# Engineering a nanobody against sulfurtransferase TusC

The target was the sulfurtransferase TusC from a Gammaproteobacteria bacterium.

Target sequence: MRSVLYLVRRPPGLAANESIEMMLVSGVFEQPATVLFLDDGVWQLAAGQDASRVGRKDTAKALGALATYGVEALYVHAASAAARGIAPRDVTLTVDWIDDDGATRLLHGADVVITD

Starting nanobody, numbered sequentially along the chain: QVQLQESGGGLVQAGGSLRLSCAASGGTLSNAIAAWFRQAPGKAREFAAGIDFSSGSTDYEDSVKGRFTISRDNAKNTMYLQMNSLKPEDTAVYYCAALIQIRITPSGRRILELYWGKGTQVTVSS

All structures and effects on binding here are estimates from a structure prediction model, and none was measured.

## The CDR3 strand and the target's C-terminal segment

Step 1 was L112->G. The binder's L112 lay against target V112 and I114, while its backbone hydrogen-bonded to target V113 and T115. The variant's predicted affinity sank far below the running best, then the starting design, and the edit was dropped. The model could no longer place the binder reliably. Glycine removes the hydrophobic side chain and loosens the backbone, and both changes probably undermined the strand pairing.

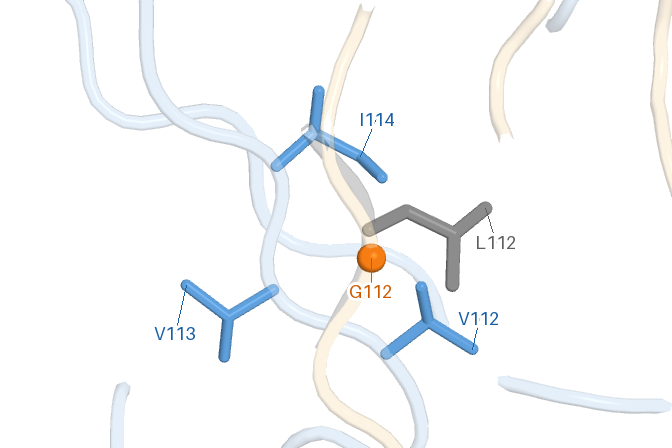
L112->G beside target V112, V113 and I114, with the old side chain in gray, the new one in orange and target residues in blue. Throughout, dashed lines are the polar contacts of just the one model drawn; the text follows the consensus of the predictions, so the two can differ.

Step 2 was R110->Q. The binder's R110 made backbone hydrogen bonds with target D111 and V113, touched target V112, and held its positive charge near that of target R2. Relative to the running best, the edit seemed to leave predicted complex formation about unaffected, and it was not kept. Glutamine retained the backbone bonds and the V112 contact, and replaced the like-charge encounter with a hydrogen bond to R2. That encounter had apparently cost little.

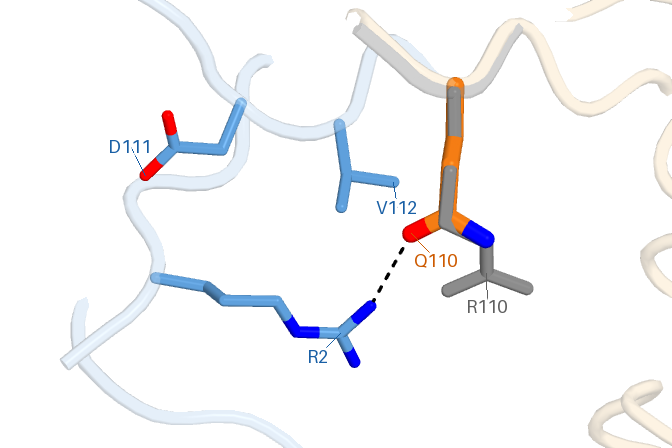
R110->Q with target R2, D111 and V112.

Step 3, R110->Y, replaced the same arginine beside target R2 and V112 with an aromatic residue. Under this edit, the binder's modelled affinity moved downward, so arginine stayed. No dependable binding geometry emerged, leaving no contacts from which to explain the loss.

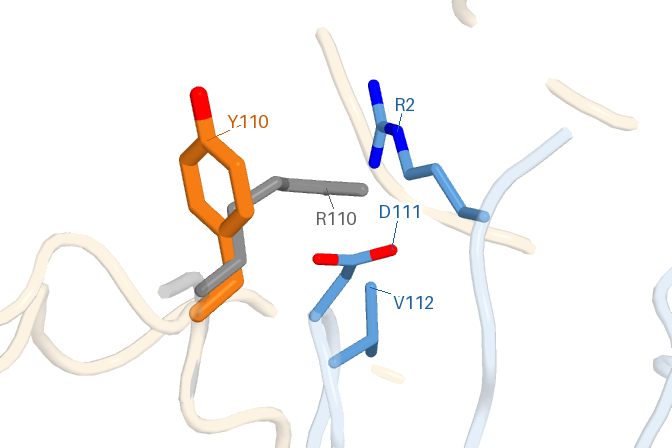
R110->Y with target R2, D111 and V112.

Step 4 was R109->W. The binder's R109 hydrogen-bonded to the backbone of target L107, H108 and A110, at the end of a helix, and rested against H108, A110 and V113. Per the model, binding moved sharply downward from the running best, and the edit was discarded. The complex could not be modelled with confidence. A rigid indole was probably ill suited to reaching backbone groups that a flexible polar side chain had satisfied.

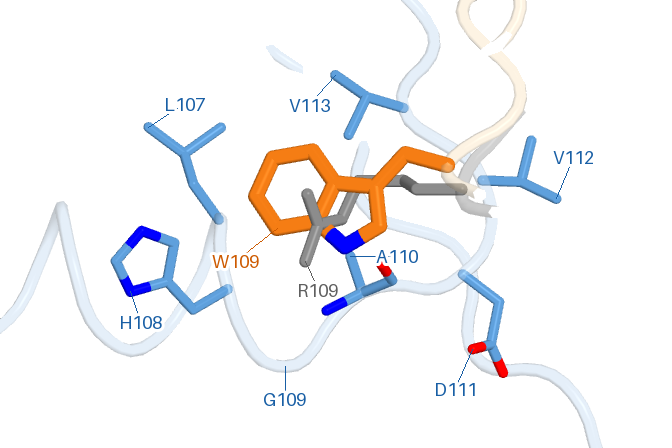
R109->W with target residues L107 through V113.

## CDR1 and the helix ends

Step 5 was A34->F in CDR1, where the binder's alanine only grazed target M22. The variant's predicted affinity fell below the running best, and alanine was retained. Phenylalanine made no more than the same marginal contact, so the interface did not explain the decline. The ring may have disturbed the nanobody's own packing.

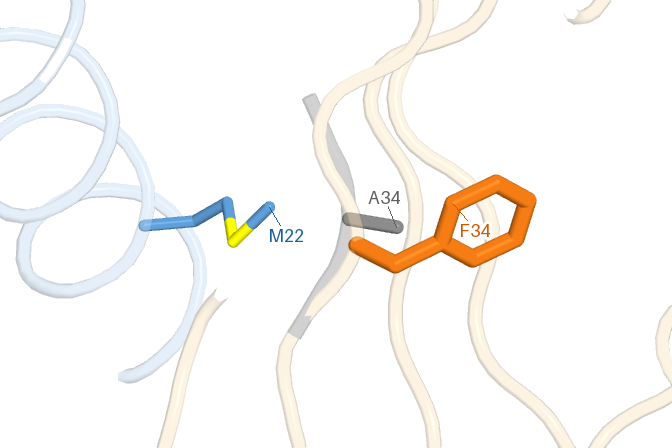
A34->F near target M22.

Step 6, R109->Q, changed the binder arginine that bonded to the backbone of target L107, H108 and A110. Relative to the running best, the edit was predicted to favor complex formation, and this variant became the new running best. Glutamine kept the bonds to L107 and A110 but lost the other contacts, so the gain did not come from touching more of the target. A shorter, neutral amide may have served the same backbone groups with less cost in lost flexibility and displaced water.

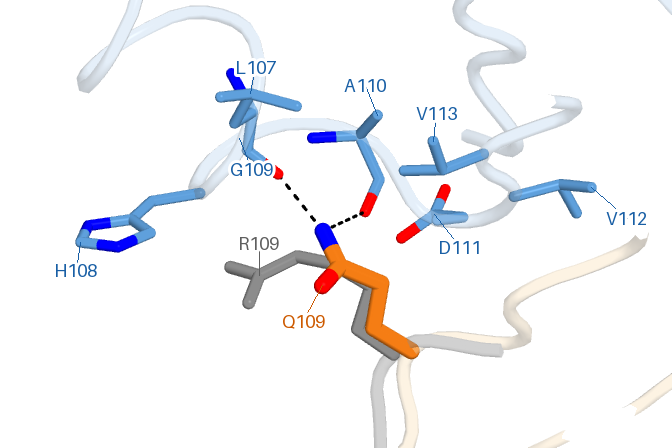
R109->Q with target residues L107 through V113.

Step 7 was A35->G. In the running best, the binder's A35 brushed target V25. Under this edit, expected affinity moved downward, and the design was set aside. Glycine made no consistent contact with the target. The methyl group may have filled a small space, or helped to hold the binder's backbone in shape.

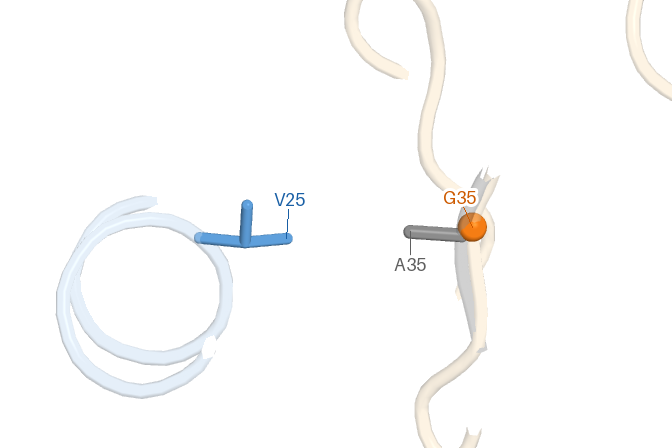
A35->G near target V25.

## Side chains facing the target's strand and helix

Step 8 was L112->A, shortening the binder leucine that covered target V112 and I114. Per the model, binding moved downward relative to the running best, and leucine stayed. Alanine preserved the backbone bonds to target V113 and T115 but lost both side-chain contacts. Together with the glycine variant, this suggested that strand pairing needed the support of a sizeable hydrophobic side chain.

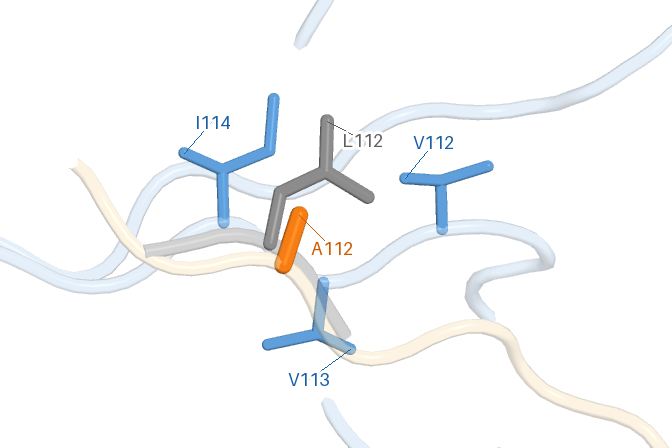
L112->A with target V112, V113 and I114.

Step 9 was S57->W in CDR2, where the binder's serine sat against target F29. The variant's computed affinity slipped below the running best, and it was not carried forward. Tryptophan scarcely reached F29, while binder I33 lost contact with target E30 and binder D59 with target V28. The large ring probably displaced this edge of the interface instead of stacking on the phenylalanine.

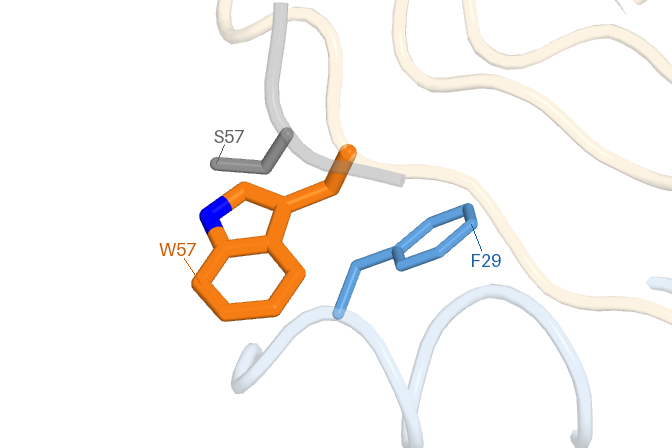
S57->W beside target F29.

Step 10 was L114->Y. The binder's L114 touched target S19 and M22 and made a backbone hydrogen bond with target T115. Relative to the running best, the edit seemed to disfavor complex formation in the model, and it was dropped. Tyrosine kept S19 and M22 and also reached target M23, I114 and D116. The backbone bond disappeared, and binder D52 came close to the like-charged target E30. The added bulk may have shifted the binder into a less comfortable fit.

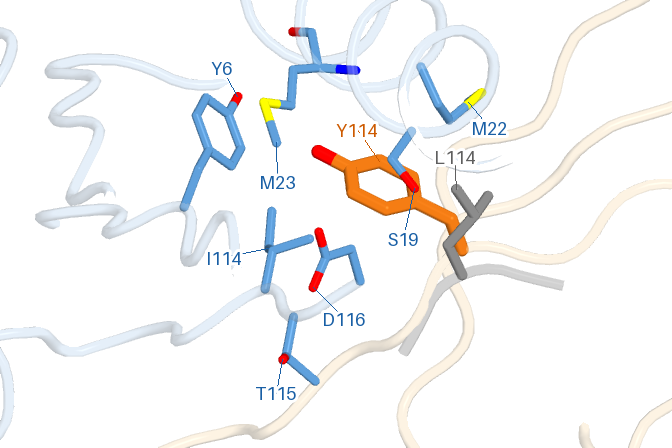
L114->Y with target Y6, S19, M22, M23, I114, T115 and D116.

## The helix cap and the surface around target M22

Step 11 was Q109->V, replacing the binder glutamine that bonded to the backbone of target L107 and A110. Under this edit, predicted affinity moved downward, and glutamine remained. Valine touched target A110 and V113, but its side chain could form no hydrogen bonds, and binder F37 lost contact with target V25. Nonpolar contact appeared to be a poor substitute for capping the helix.

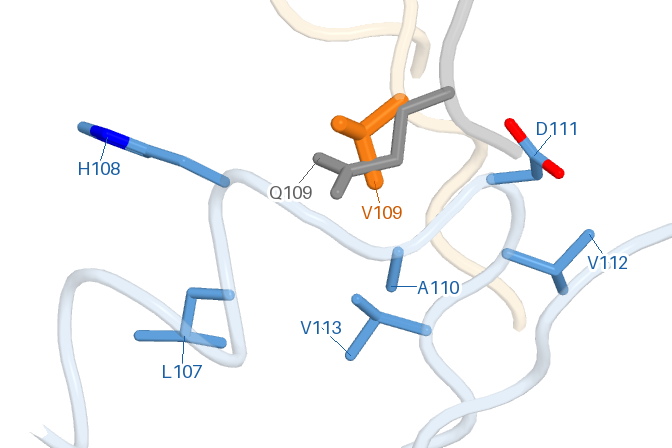
Q109->V with target L107, H108 and A110 through V113.

Step 12 was L99->W. The binder's L99, in CDR3, bridged M22 on the target's helix and I114 on its strand. Per the model, binding moved downward from the running best, so the edit was not adopted. Tryptophan held both contacts and added target Y6, M23 and S26. The wider footprint did not account for the loss, though the indole may have crowded a space that leucine already filled.

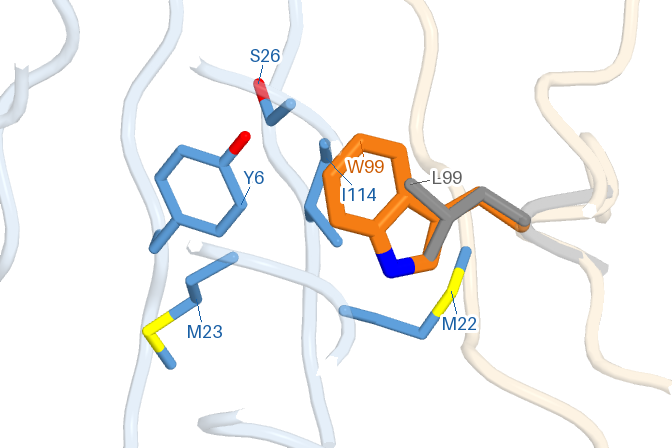
L99->W with target Y6, M22, M23, S26 and I114.

Step 13, Q109->E, turned the binder amide bonded to target L107 and A110 into a carboxylate of similar shape. The variant's modelled affinity dropped below the running best, and the amide was kept. Glutamate hydrogen-bonded to target H108 but lost both bonds to the backbone. A carboxylate cannot donate hydrogen bonds to the exposed carbonyls at a helix's C-terminal end, which probably explained the difference.

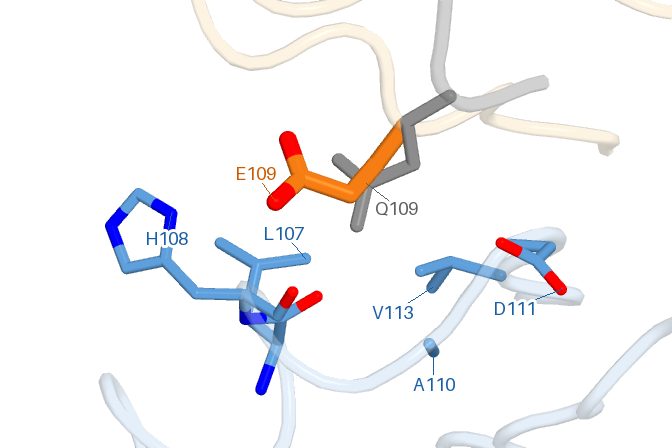
Q109->E with target L107, H108, A110, D111 and V113.

## The flanks of the CDR3 strand

Step 14 was L114->P, at the binder leucine that met target S19 and M22 and paired with the backbone of target T115. Relative to the running best, the edit was predicted to favor complex formation strongly, and it joined Q109 in the new running best. Proline kept the S19 and M22 contacts, and binder W116 now reached M22 as well. The T115 bond was lost, as it had been with tyrosine, so that loss was unlikely to explain step 10. The compact ring probably stiffened CDR3 and left room for W116 to settle against the helix.

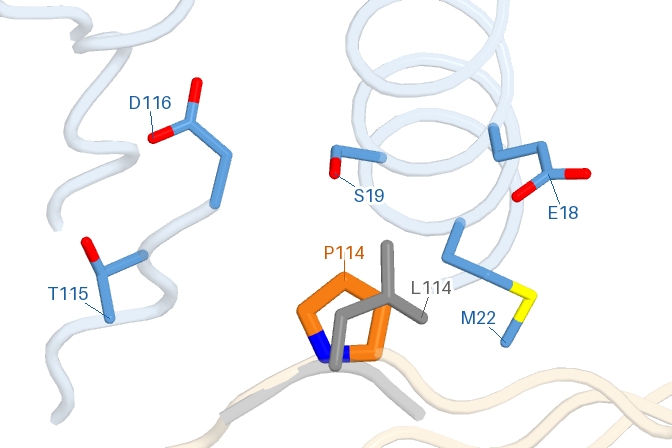
L114->P with target E18, S19, M22, T115 and D116.

Step 15 applied R110->Y to the design carrying Q109 and P114. Here the binder's arginine contributed only its backbone bonds to target D111 and V113. Under this edit, expected affinity hardly moved, and the running best stood. Tyrosine kept those bonds and added contact with target V112. The same edit had lowered predicted binding in step 3, so the revised interface may have been more tolerant of it.

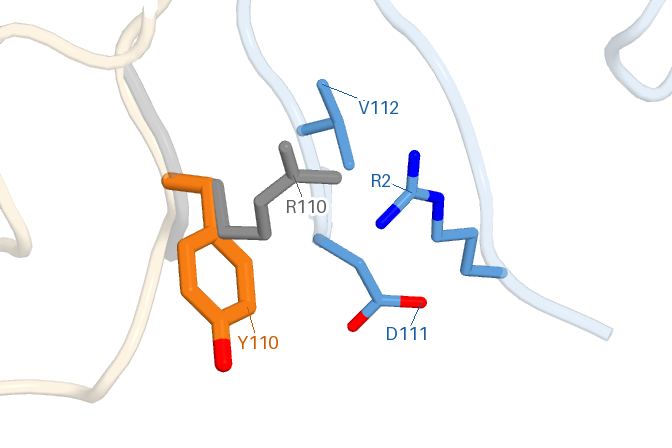
R110->Y in the Q109 and P114 background, with target R2, D111 and V112.

## The resulting complex

The best design overall carried R109->Q + L114->P. Its interface was modelled with confidence, and its predicted binding was far better than that of the starting nanobody.

Final sequence: QVQLQESGGGLVQAGGSLRLSCAASGGTLSNAIAAWFRQAPGKAREFAAGIDFSSGSTDYEDSVKGRFTISRDNAKNTMYLQMNSLKPEDTAVYYCAALIQIRITPSGQRILEPYWGKGTQVTVSS

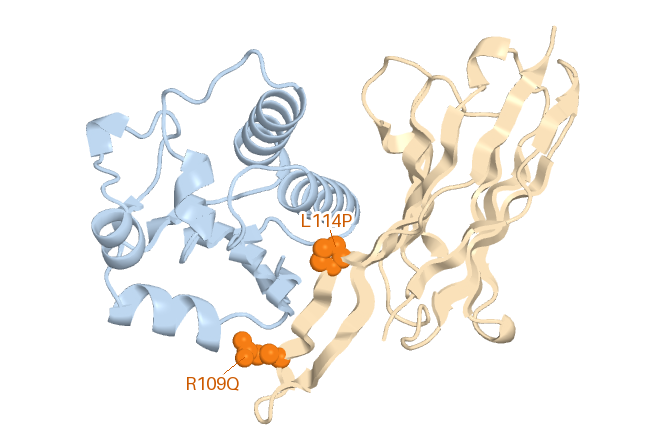
The whole final complex, with the target in pale blue, the binder in pale orange and the side chains changed from the start as orange spheres.

## What TusC asks of a binder

The predictions favored a CDR3 strand that paired, through binder positions 110 and 112, with the backbone of target D111, V113 and T115. Binder position 112 did best with leucine covering target V112 and I114, while the side chain at binder position 110 offered no gain. At binder position 109, they favored a neutral, flexible hydrogen-bond donor, with glutamine preferred to arginine, valine, glutamate and tryptophan.

Along the target's helix, they favored proline at binder position 114, leucine at 99, and the small original residues at 34, 35 and 57. Binder F37, F47, A97 and W116 covered the patch formed by target M22 and V25, binder I33 and CDR2 met target F29, and binder R45 formed a salt bridge with target E18. Of these supporting contacts, only S57 was tested by an edit.

The predictions argued against trimming binder positions 35 and 112, and against large aromatics at 34, 57, 99, 109 and 114, even where the ring reached more of the target.